# Mutating a minibinder against the ribonuclease P protein component

The surface this binder covers is rich in lysine and arginine, with an aromatic patch on a helix near the N terminus and a neighbouring strand that runs into a basic loop. It belongs to the ribonuclease P protein component from Leptotrichiaceae.

Target sequence: MEKLRKSKEFNRVYNKGKKLSGKYILIFEYNAKSQRLGFVASKKTGNSVYRSRAKRLLREAARLNIDLFRLDKEYVLVAKSIFKDKMKEIKYQDIEQDLKNIFKRKKNI

The starting design is a helical minibinder of 77 residues: DEEEEKATILFEIAIEIAEEGNLSEEEKKKIFKEAEEAAEKATLEEVQEFEDLVENASPKEQLEAFEEFVREMRERQ

Computed backbone of the complex, before any changes:
């Protein structure tokens, strides 16, 4: 899995990309020459420990489901504030299902 | 990757400032551009220290500290 590396790349995808929203995950996608992913969590998801766990869950879900992501796009995945309220209850499977649902809705629309 | 980590930290802080600061769209664009500039000049350690400095800051304090951080980075060559 290739990663976004520079701040300008994050800014481009986040500020110019198409928004896809789920229960736990907000995804921005932008046309590119190759597939690269970035993962972010603001203080709205909690303290540094909560933010790190949220990003880890997003990263693991994306890595294990990388075939959902197009090879000609870049993505930024953002942990939503619901993580703060439900951090202890959220499991990997919840995040994986949300990711799958987001892309399923995109395909049908 | 140190570059990715710097970029991620500064980008997350920029999002927080843009969303919490009650800023105009022009002001938000400035914040994201400043984060790009800071990421080019700061070391990872400096970015991590800045992250720790503002971890518990109010939105107003975070914006003020961010602008000072950017100013310091701009004063470098």
């Amino acid at each position: 899995m290739e990663k976004l590396r520079k701040s300008k790349e994050f800014n481009r995808v986040y500020n110019k990309g198409k928004k896809l929203s789920g229960k736990y995950i907000l995804i921005f996608e932008y046309n590119a020459k190759s597939q690269r992913l970035g993962f972010v969590a603001s203080k709205k998801t909690g303290n540094s420990v909560y933010r790190s766990r949220a990003k880890r869950l997003l990263r693991e879900a994306a890595r294990l489901n990388i075939d959902l992501f197009r090879l000609d796009k870049e993505y930024v995945l953002v942990a939503k504030s619901i993580f703060k309220d439900k951090m202890k209850e959220i499991k990997y499977q919840d995040i994986e299902q949300d990711l799958k649902n987001i892309f399923k809705r995109k395909k049908n629309i | 990757d140190e570059e990715e980590e710097k970029a991620t930290i500064l980008f997350e802080i920029a999002i927080e400032i843009a969303e919490e600061g009650n800023l105009s769209e022009e002001e938000k664009k400035k914040i994201f551009k400043e984060a790009e500039e800071a990421a080019e000049k700061a070391t990872l350690e400096e970015v991590q220290e800045f992250e720790d400095l503002v971890e518990n800051a109010s939105p107003k304090e975070q914006l003020e500290a961010f602008e000072e951080f950017v100013r310091e980075m701009r004063e470098r060559q």

The structures and binding outcomes described here all come from computational prediction, and none has been measured. Each mutant is built on the current lead, initially the starting design, and compared with it.

## E to Y at position 36

Binder E36, in helix 2, lies against target S7, K8 and N11 and hydrogen-bonds to N11. With tyrosine here, predicted affinity falls sharply, and the binder can no longer be placed reliably. The ring is probably too bulky for this polar spot.

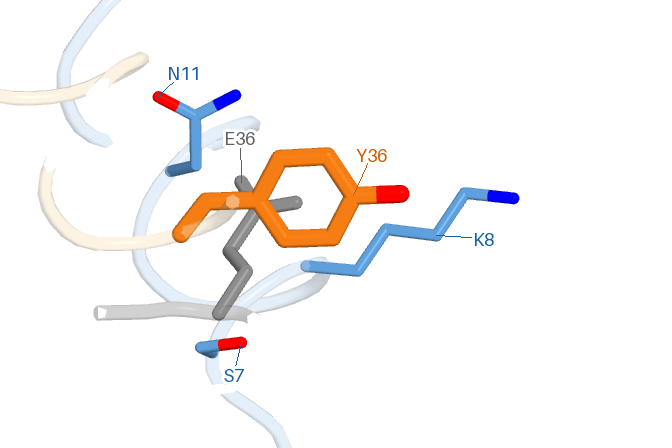
E to Y at position 36, with the old side chain gray, the new one orange and target S7, K8 and N11 blue. Each close-up shows one of several predicted models, with close polar atoms joined by dashes; only those that persist from model to model count as bonds in the text.

## A to I at position 57

Binder A57 sits in a loop and only grazes target K43. Isoleucine is predicted to be harmful. It makes no better contact, while binder E4 loses its backbone hydrogen bond to target R5 and binder E19 its salt bridge to target K44. The branched residue may shift how the binder sits.

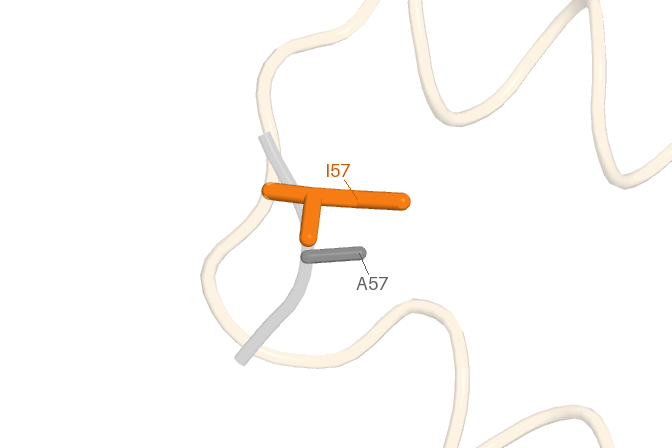
A to I at position 57, with no target residue near enough to draw.

## F to L at position 11

In helix 1, binder F11 rests on target F10, N11, Y14 and V40. Predicted affinity rises with leucine, and this mutant becomes the current lead.

L11 keeps to the target's aromatic pair, F10 and Y14. Binder E4 and T8 now reach target F10, and binder E20 meets target K44, although binder E3 leaves target K6 and some contacts with target N11 lapse. A smaller hydrophobic side chain may let helix 1 settle more comfortably.

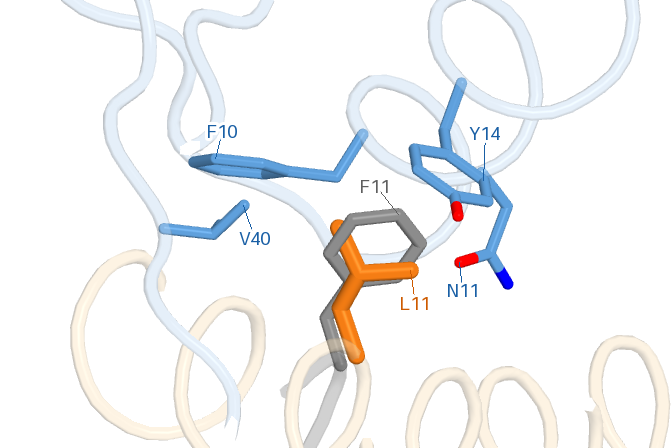
F to L at position 11, beside target F10, N11, Y14 and V40.

## E to D at position 4

Binder E4, early in helix 1, touches target K3, R5 and F10, with a salt bridge to K3 and a backbone hydrogen bond to R5. Shortening it to aspartate is predicted to be very harmful and leaves no dependable binding mode. Keeping the charge is evidently not enough; a carboxylate held nearer the backbone may sit badly against the target's N-terminal loop.

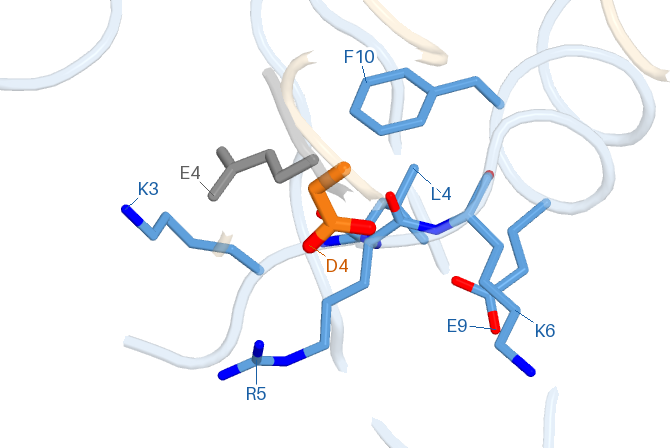
E to D at position 4, overlaid on the earlier pose near target K3, L4, R5 and F10.

## F to Y at position 32

From helix 2, binder F32 leans on target Y14 and N15, while its backbone hydrogen-bonds to target N11. Adding a hydroxyl makes predicted affinity fall steeply, and the complex becomes uncertain. Perhaps the hydroxyl finds neither room nor a partner to replace the water it sheds.

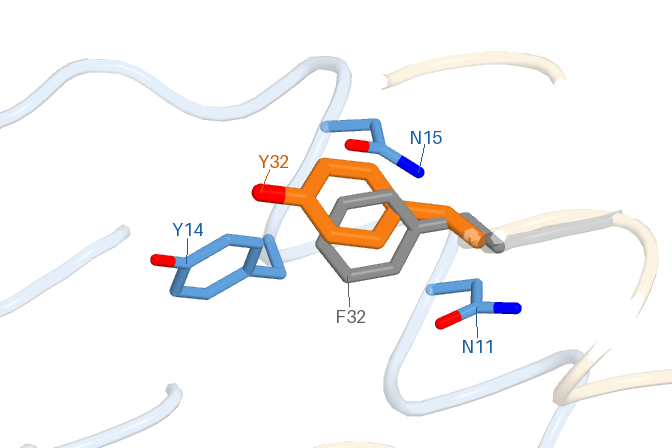
F to Y at position 32, with target N11, Y14 and N15.

## A to H at position 7, T to V at position 8, E to L at position 36

Binder A7 nestles against target K6, S7 and F10, binder T8 touches target F10, and binder E36 contacts target K8. Together the mutations are predicted to be very harmful. With no trustworthy pose, the blame cannot be assigned, though crowding by histidine is one possibility.

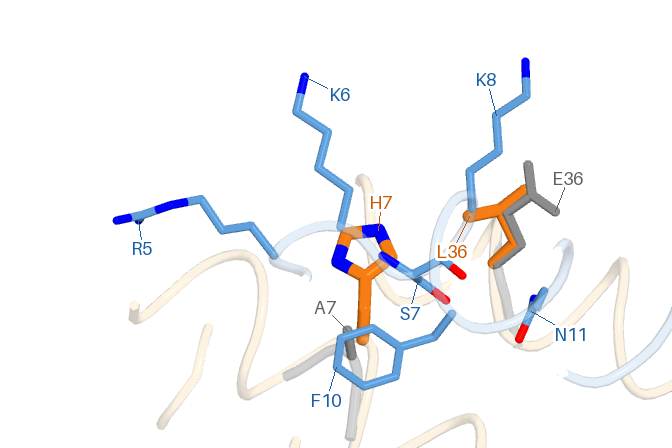
A to H at position 7 and E to L at position 36, overlaid on the earlier pose near target K6, S7, K8 and F10.

## L to R at position 11

Binder L11 covers target F10 and Y14. Arginine brings a large fall in predicted affinity, and no convincing arrangement emerges. A positive charge likely suits neither this hydrophobic patch nor its basic surroundings.

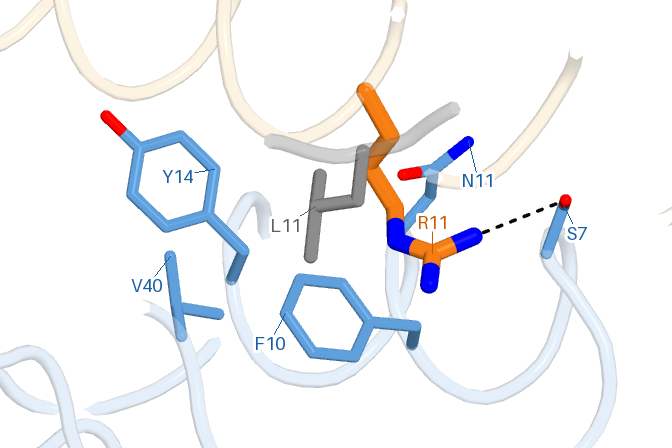
L to R at position 11, among target F10, N11, Y14 and V40.

## A to S at position 7, E to D at position 36, Q to Y at position 62

Binder A7 contacts target K6, S7 and F10, binder E36 touches target K8, and binder Q62 in helix 4 brushes target K43. Predicted affinity falls a long way for this mutant.

Binder S7 hydrogen-bonds to the backbone of target R5 and S7, binder D36 bonds to target S7 and N11, and binder Y62 lies on target K43. Meanwhile, binder E4 loses its backbone bond to target R5, and binder E19 and E20 stop packing against target K44. The new hydrogen bonds may not repay their desolvation cost, but no single mutation is isolated.

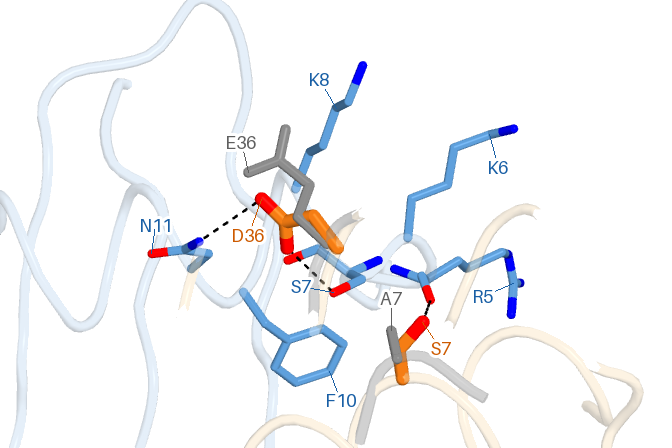
A to S at position 7 and E to D at position 36, with target R5, S7, K8 and N11.

## E to F at position 3, E to K at position 16, Q to M at position 62

Binder E3 skims target R5, while binder E16 rests on target K43 and binder Q62 just reaches it. The combination is predicted to be very harmful, with no reliable placement. Removing acids and adding a lysine plausibly erodes the attraction to this basic surface.

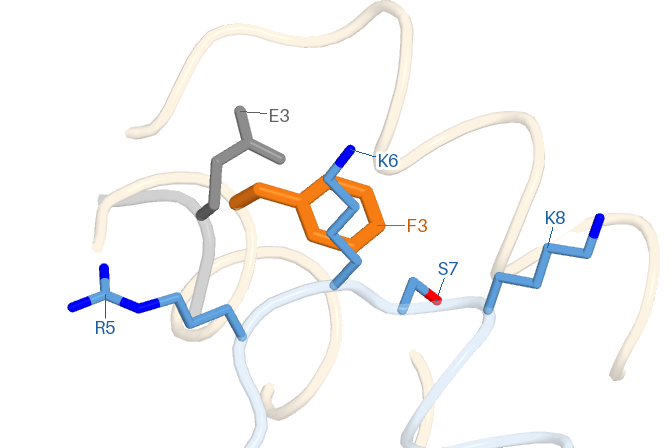
E to F at position 3, overlaid on the earlier pose near target R5, K6, S7 and K8.

## E to S at position 4, E to R at position 51, E to D at position 55

Binder E4 engages target K3, R5 and F10. In helix 3, binder E51 hardly reaches target R51, while binder E55 forms a salt bridge with that arginine and a backbone hydrogen bond to target K43. This set is predicted to be helpful, and all three mutations join L11 in the current lead.

Binder S4 hydrogen-bonds to the backbone of target L4, and binder D55 preserves the glutamate's interactions. Binder R51 lies against target K43, despite the nearby positive charges of target K43 and R51. Binder E16 also gains contact with target S42 and a bond to the backbone of target K43. Those backbone bonds may outweigh the repulsion, but the credit belongs to the set.

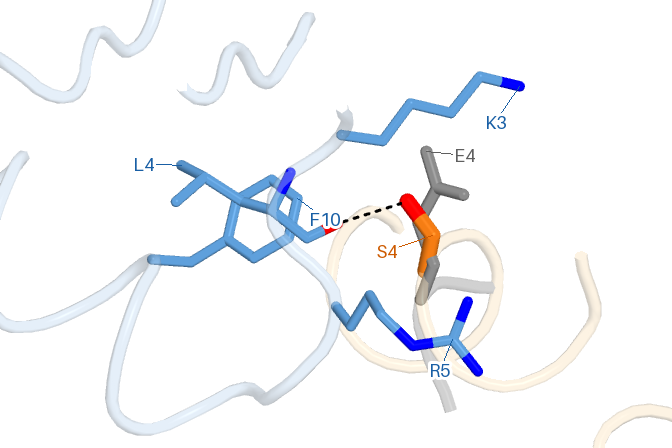
E to S at position 4, with target K3, L4, R5 and F10.

## K to I at position 41

Binder K41, in helix 2, has no lasting contact with the target. Isoleucine is predicted to be harmless but brings no clear gain, so it is not kept. It too stays off the interface, which probably explains the tolerance, although binder E19 picks up a hydrogen bond to target Y14.

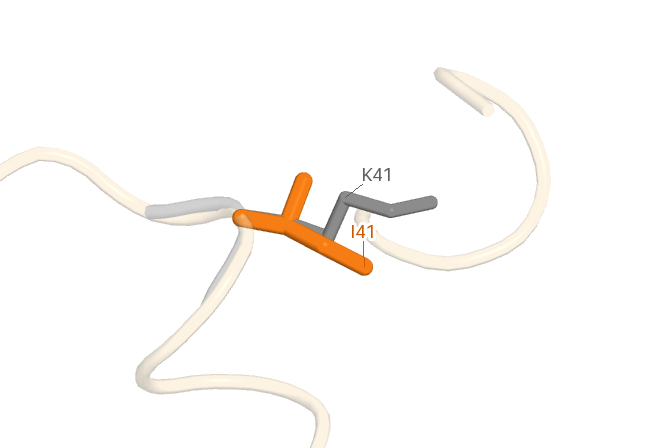
K to I at position 41, with no target residue close enough to show.

## T to E at position 8

Binder T8 lightly touches target F10, F39, V40 and K55. With glutamate, predicted affinity is about unchanged, and the current lead stays. Binder E8 lies against target F10 and F39, bonds to the F39 backbone and forms a salt bridge with target K55. The cost of partly burying a charge may cancel these gains.

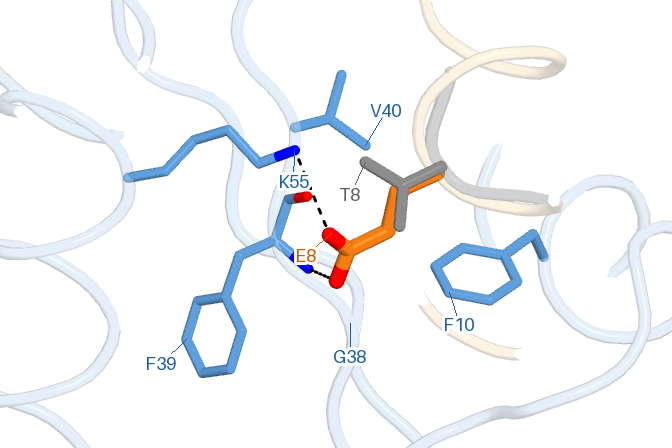
T to E at position 8, facing target F10, F39, V40 and K55.

## L to M at position 10

Binder L10 is in helix 1 but makes no persistent target contact. Methionine is predicted to be harmless, without earning a place in the current lead. Binder E36 loses its packing against target N11, but M10 itself stays clear of the target, so similar hydrophobic residues seem interchangeable here.

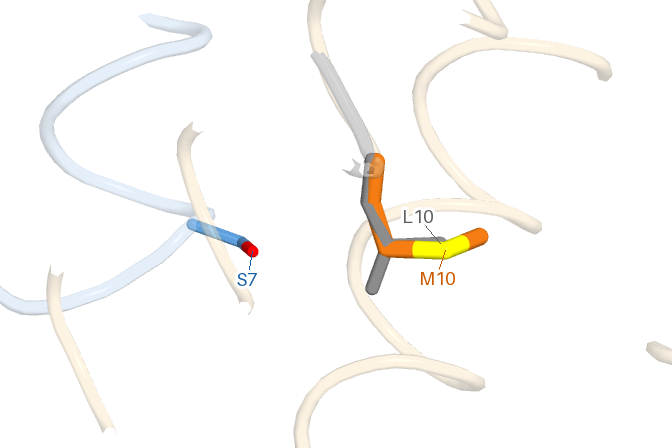
L to M at position 10, near target S7.

## E to M at position 12

Binder E12 sits on target V40 and A41, hydrogen-bonds to the A41 backbone and pairs with target K55. Predicted affinity falls heavily with methionine, and the binder finds no well-defined position. The carboxylate probably acts as an anchor, which methionine's similar length cannot replace.

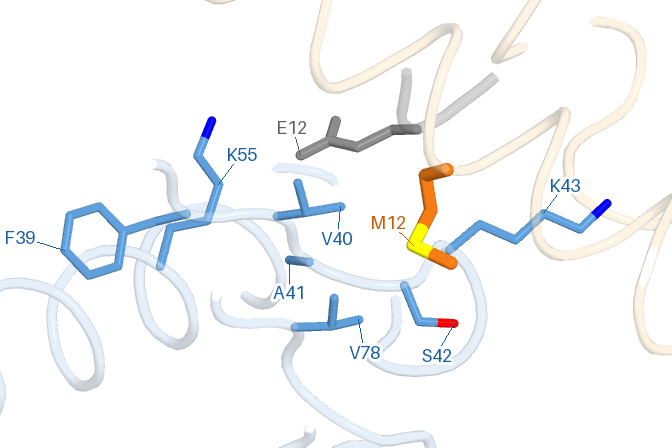
E to M at position 12, with target V40, A41, S42 and K55.

## E to D at position 16, G to L at position 21, E to L at position 34

Binder E16 contacts target S42 and K43 and bonds to the K43 backbone; binder G21, in a loop, and E34, in helix 2, have no regular target partner. This mutant is predicted to be very harmful.

Binder D16 retains the glutamate's contacts. Binder E36 stops packing against target N11, and binder R51 is no longer close to like charges. These changes do not explain so large a loss; replacing a loop glycine might strain the binder's own fold.

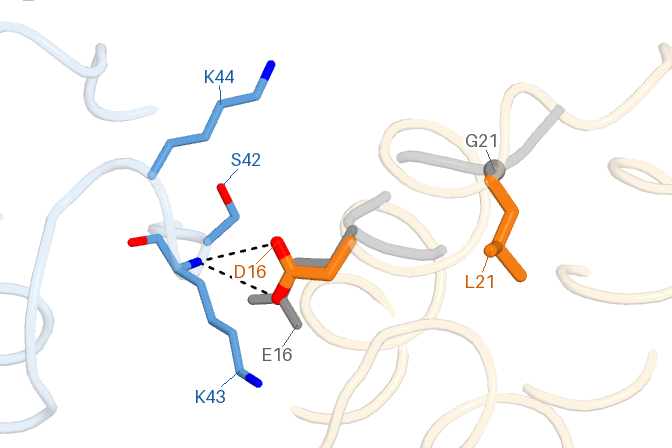
E to D at position 16 and G to L at position 21, with target S42, K43 and K44.

## Q to M at position 62

In the current lead, binder Q62 hydrogen-bonds to target K43. Methionine, now tested alone, makes predicted affinity fall. It touches the lysine but loses the bond, suggesting that a polar partner serves better than packing alone.

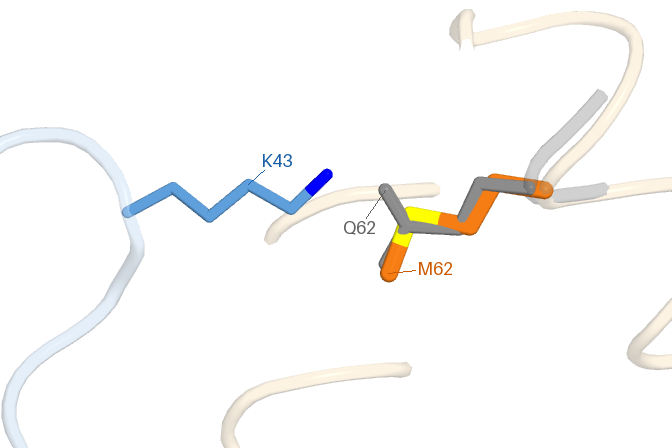
Q to M at position 62, beside target K43.

## D to Y at position 1, S to W at position 4, E to D at position 12

Binder D1 forms a salt bridge with target R5, binder S4 bonds to the backbone of target L4, and binder E12 engages target V40, A41 and K55. Changing all three is predicted to be very harmful and leaves the pose unresolved. Lost charge, added bulk and a shorter reach could each contribute.

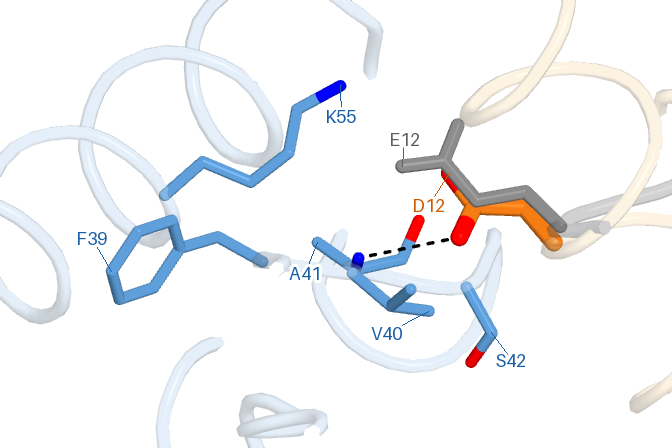
E to D at position 12, overlaid on the earlier pose near target V40, A41 and K55.

## L to W at position 11

Binder L11 still rests on target F10 and Y14. With tryptophan, predicted affinity falls sharply. The indole keeps those contacts, reaches target V40 and V76 and hydrogen-bonds to target N11. Since leucine also outperforms phenylalanine, a large ring probably fits less comfortably even though it touches more of the target.

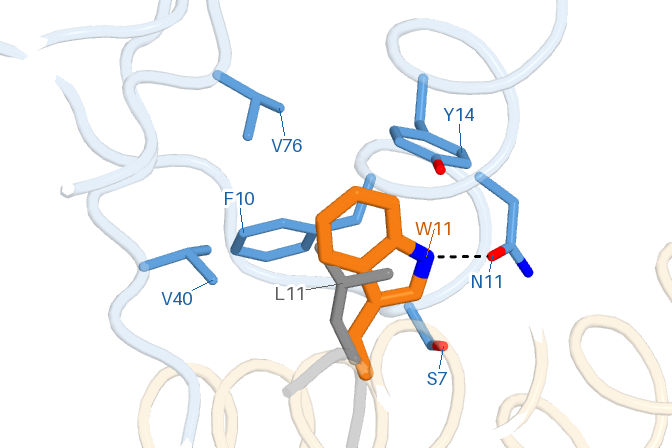
L to W at position 11, among target F10, N11, Y14, V40 and V76.

## The final design

The best design carries F to L at position 11, E to S at position 4, E to R at position 51 and E to D at position 55. Its predicted binding is far better than the starting design's, and its interface is modelled with confidence.

Final sequence: DEESEKATILLEIAIEIAEEGNLSEEEKKKIFKEAEEAAEKATLEEVQEFRDLVDNASPKEQLEAFEEFVREMRERQ

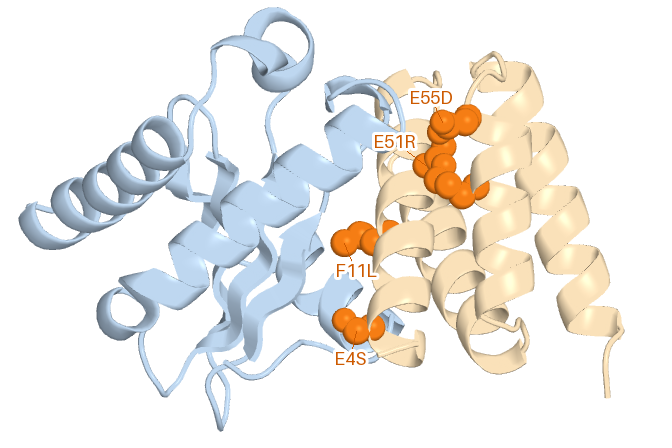
The final complex, with the target pale blue, the binder pale orange and side chains that differ from the start as orange spheres.

## What this target wants from a binder

The predictions favor a compact hydrophobic centre surrounded by mostly acidic and polar residues. Binder L11, I15 and F32 gather around target Y14, and binder A7 and L11 cover target F10. Leucine is the best residue tried at position 11, and position 32 prefers phenylalanine to tyrosine.

Around that centre, the models favor glutamate at binder position 12 for the target's A41 backbone and K55, glutamate at 36 for target S7, K8 and N11, and glutamine at 62 for target K43. Binder E16 holds the backbone of that lysine, while binder D1, E19 and D55 pair with target R5, K44 and R51, respectively. Binder S4, R51 and D55 are supported only as a group.

The predictions argue against arginine or tryptophan at binder position 11, aspartate at 4, tyrosine at 32 or 36, isoleucine at 57 and methionine at 12 or 62. Positions 10 and 41 tolerate the substitutions tried. On this surface, extra contacts alone are a poor guide to predicted affinity.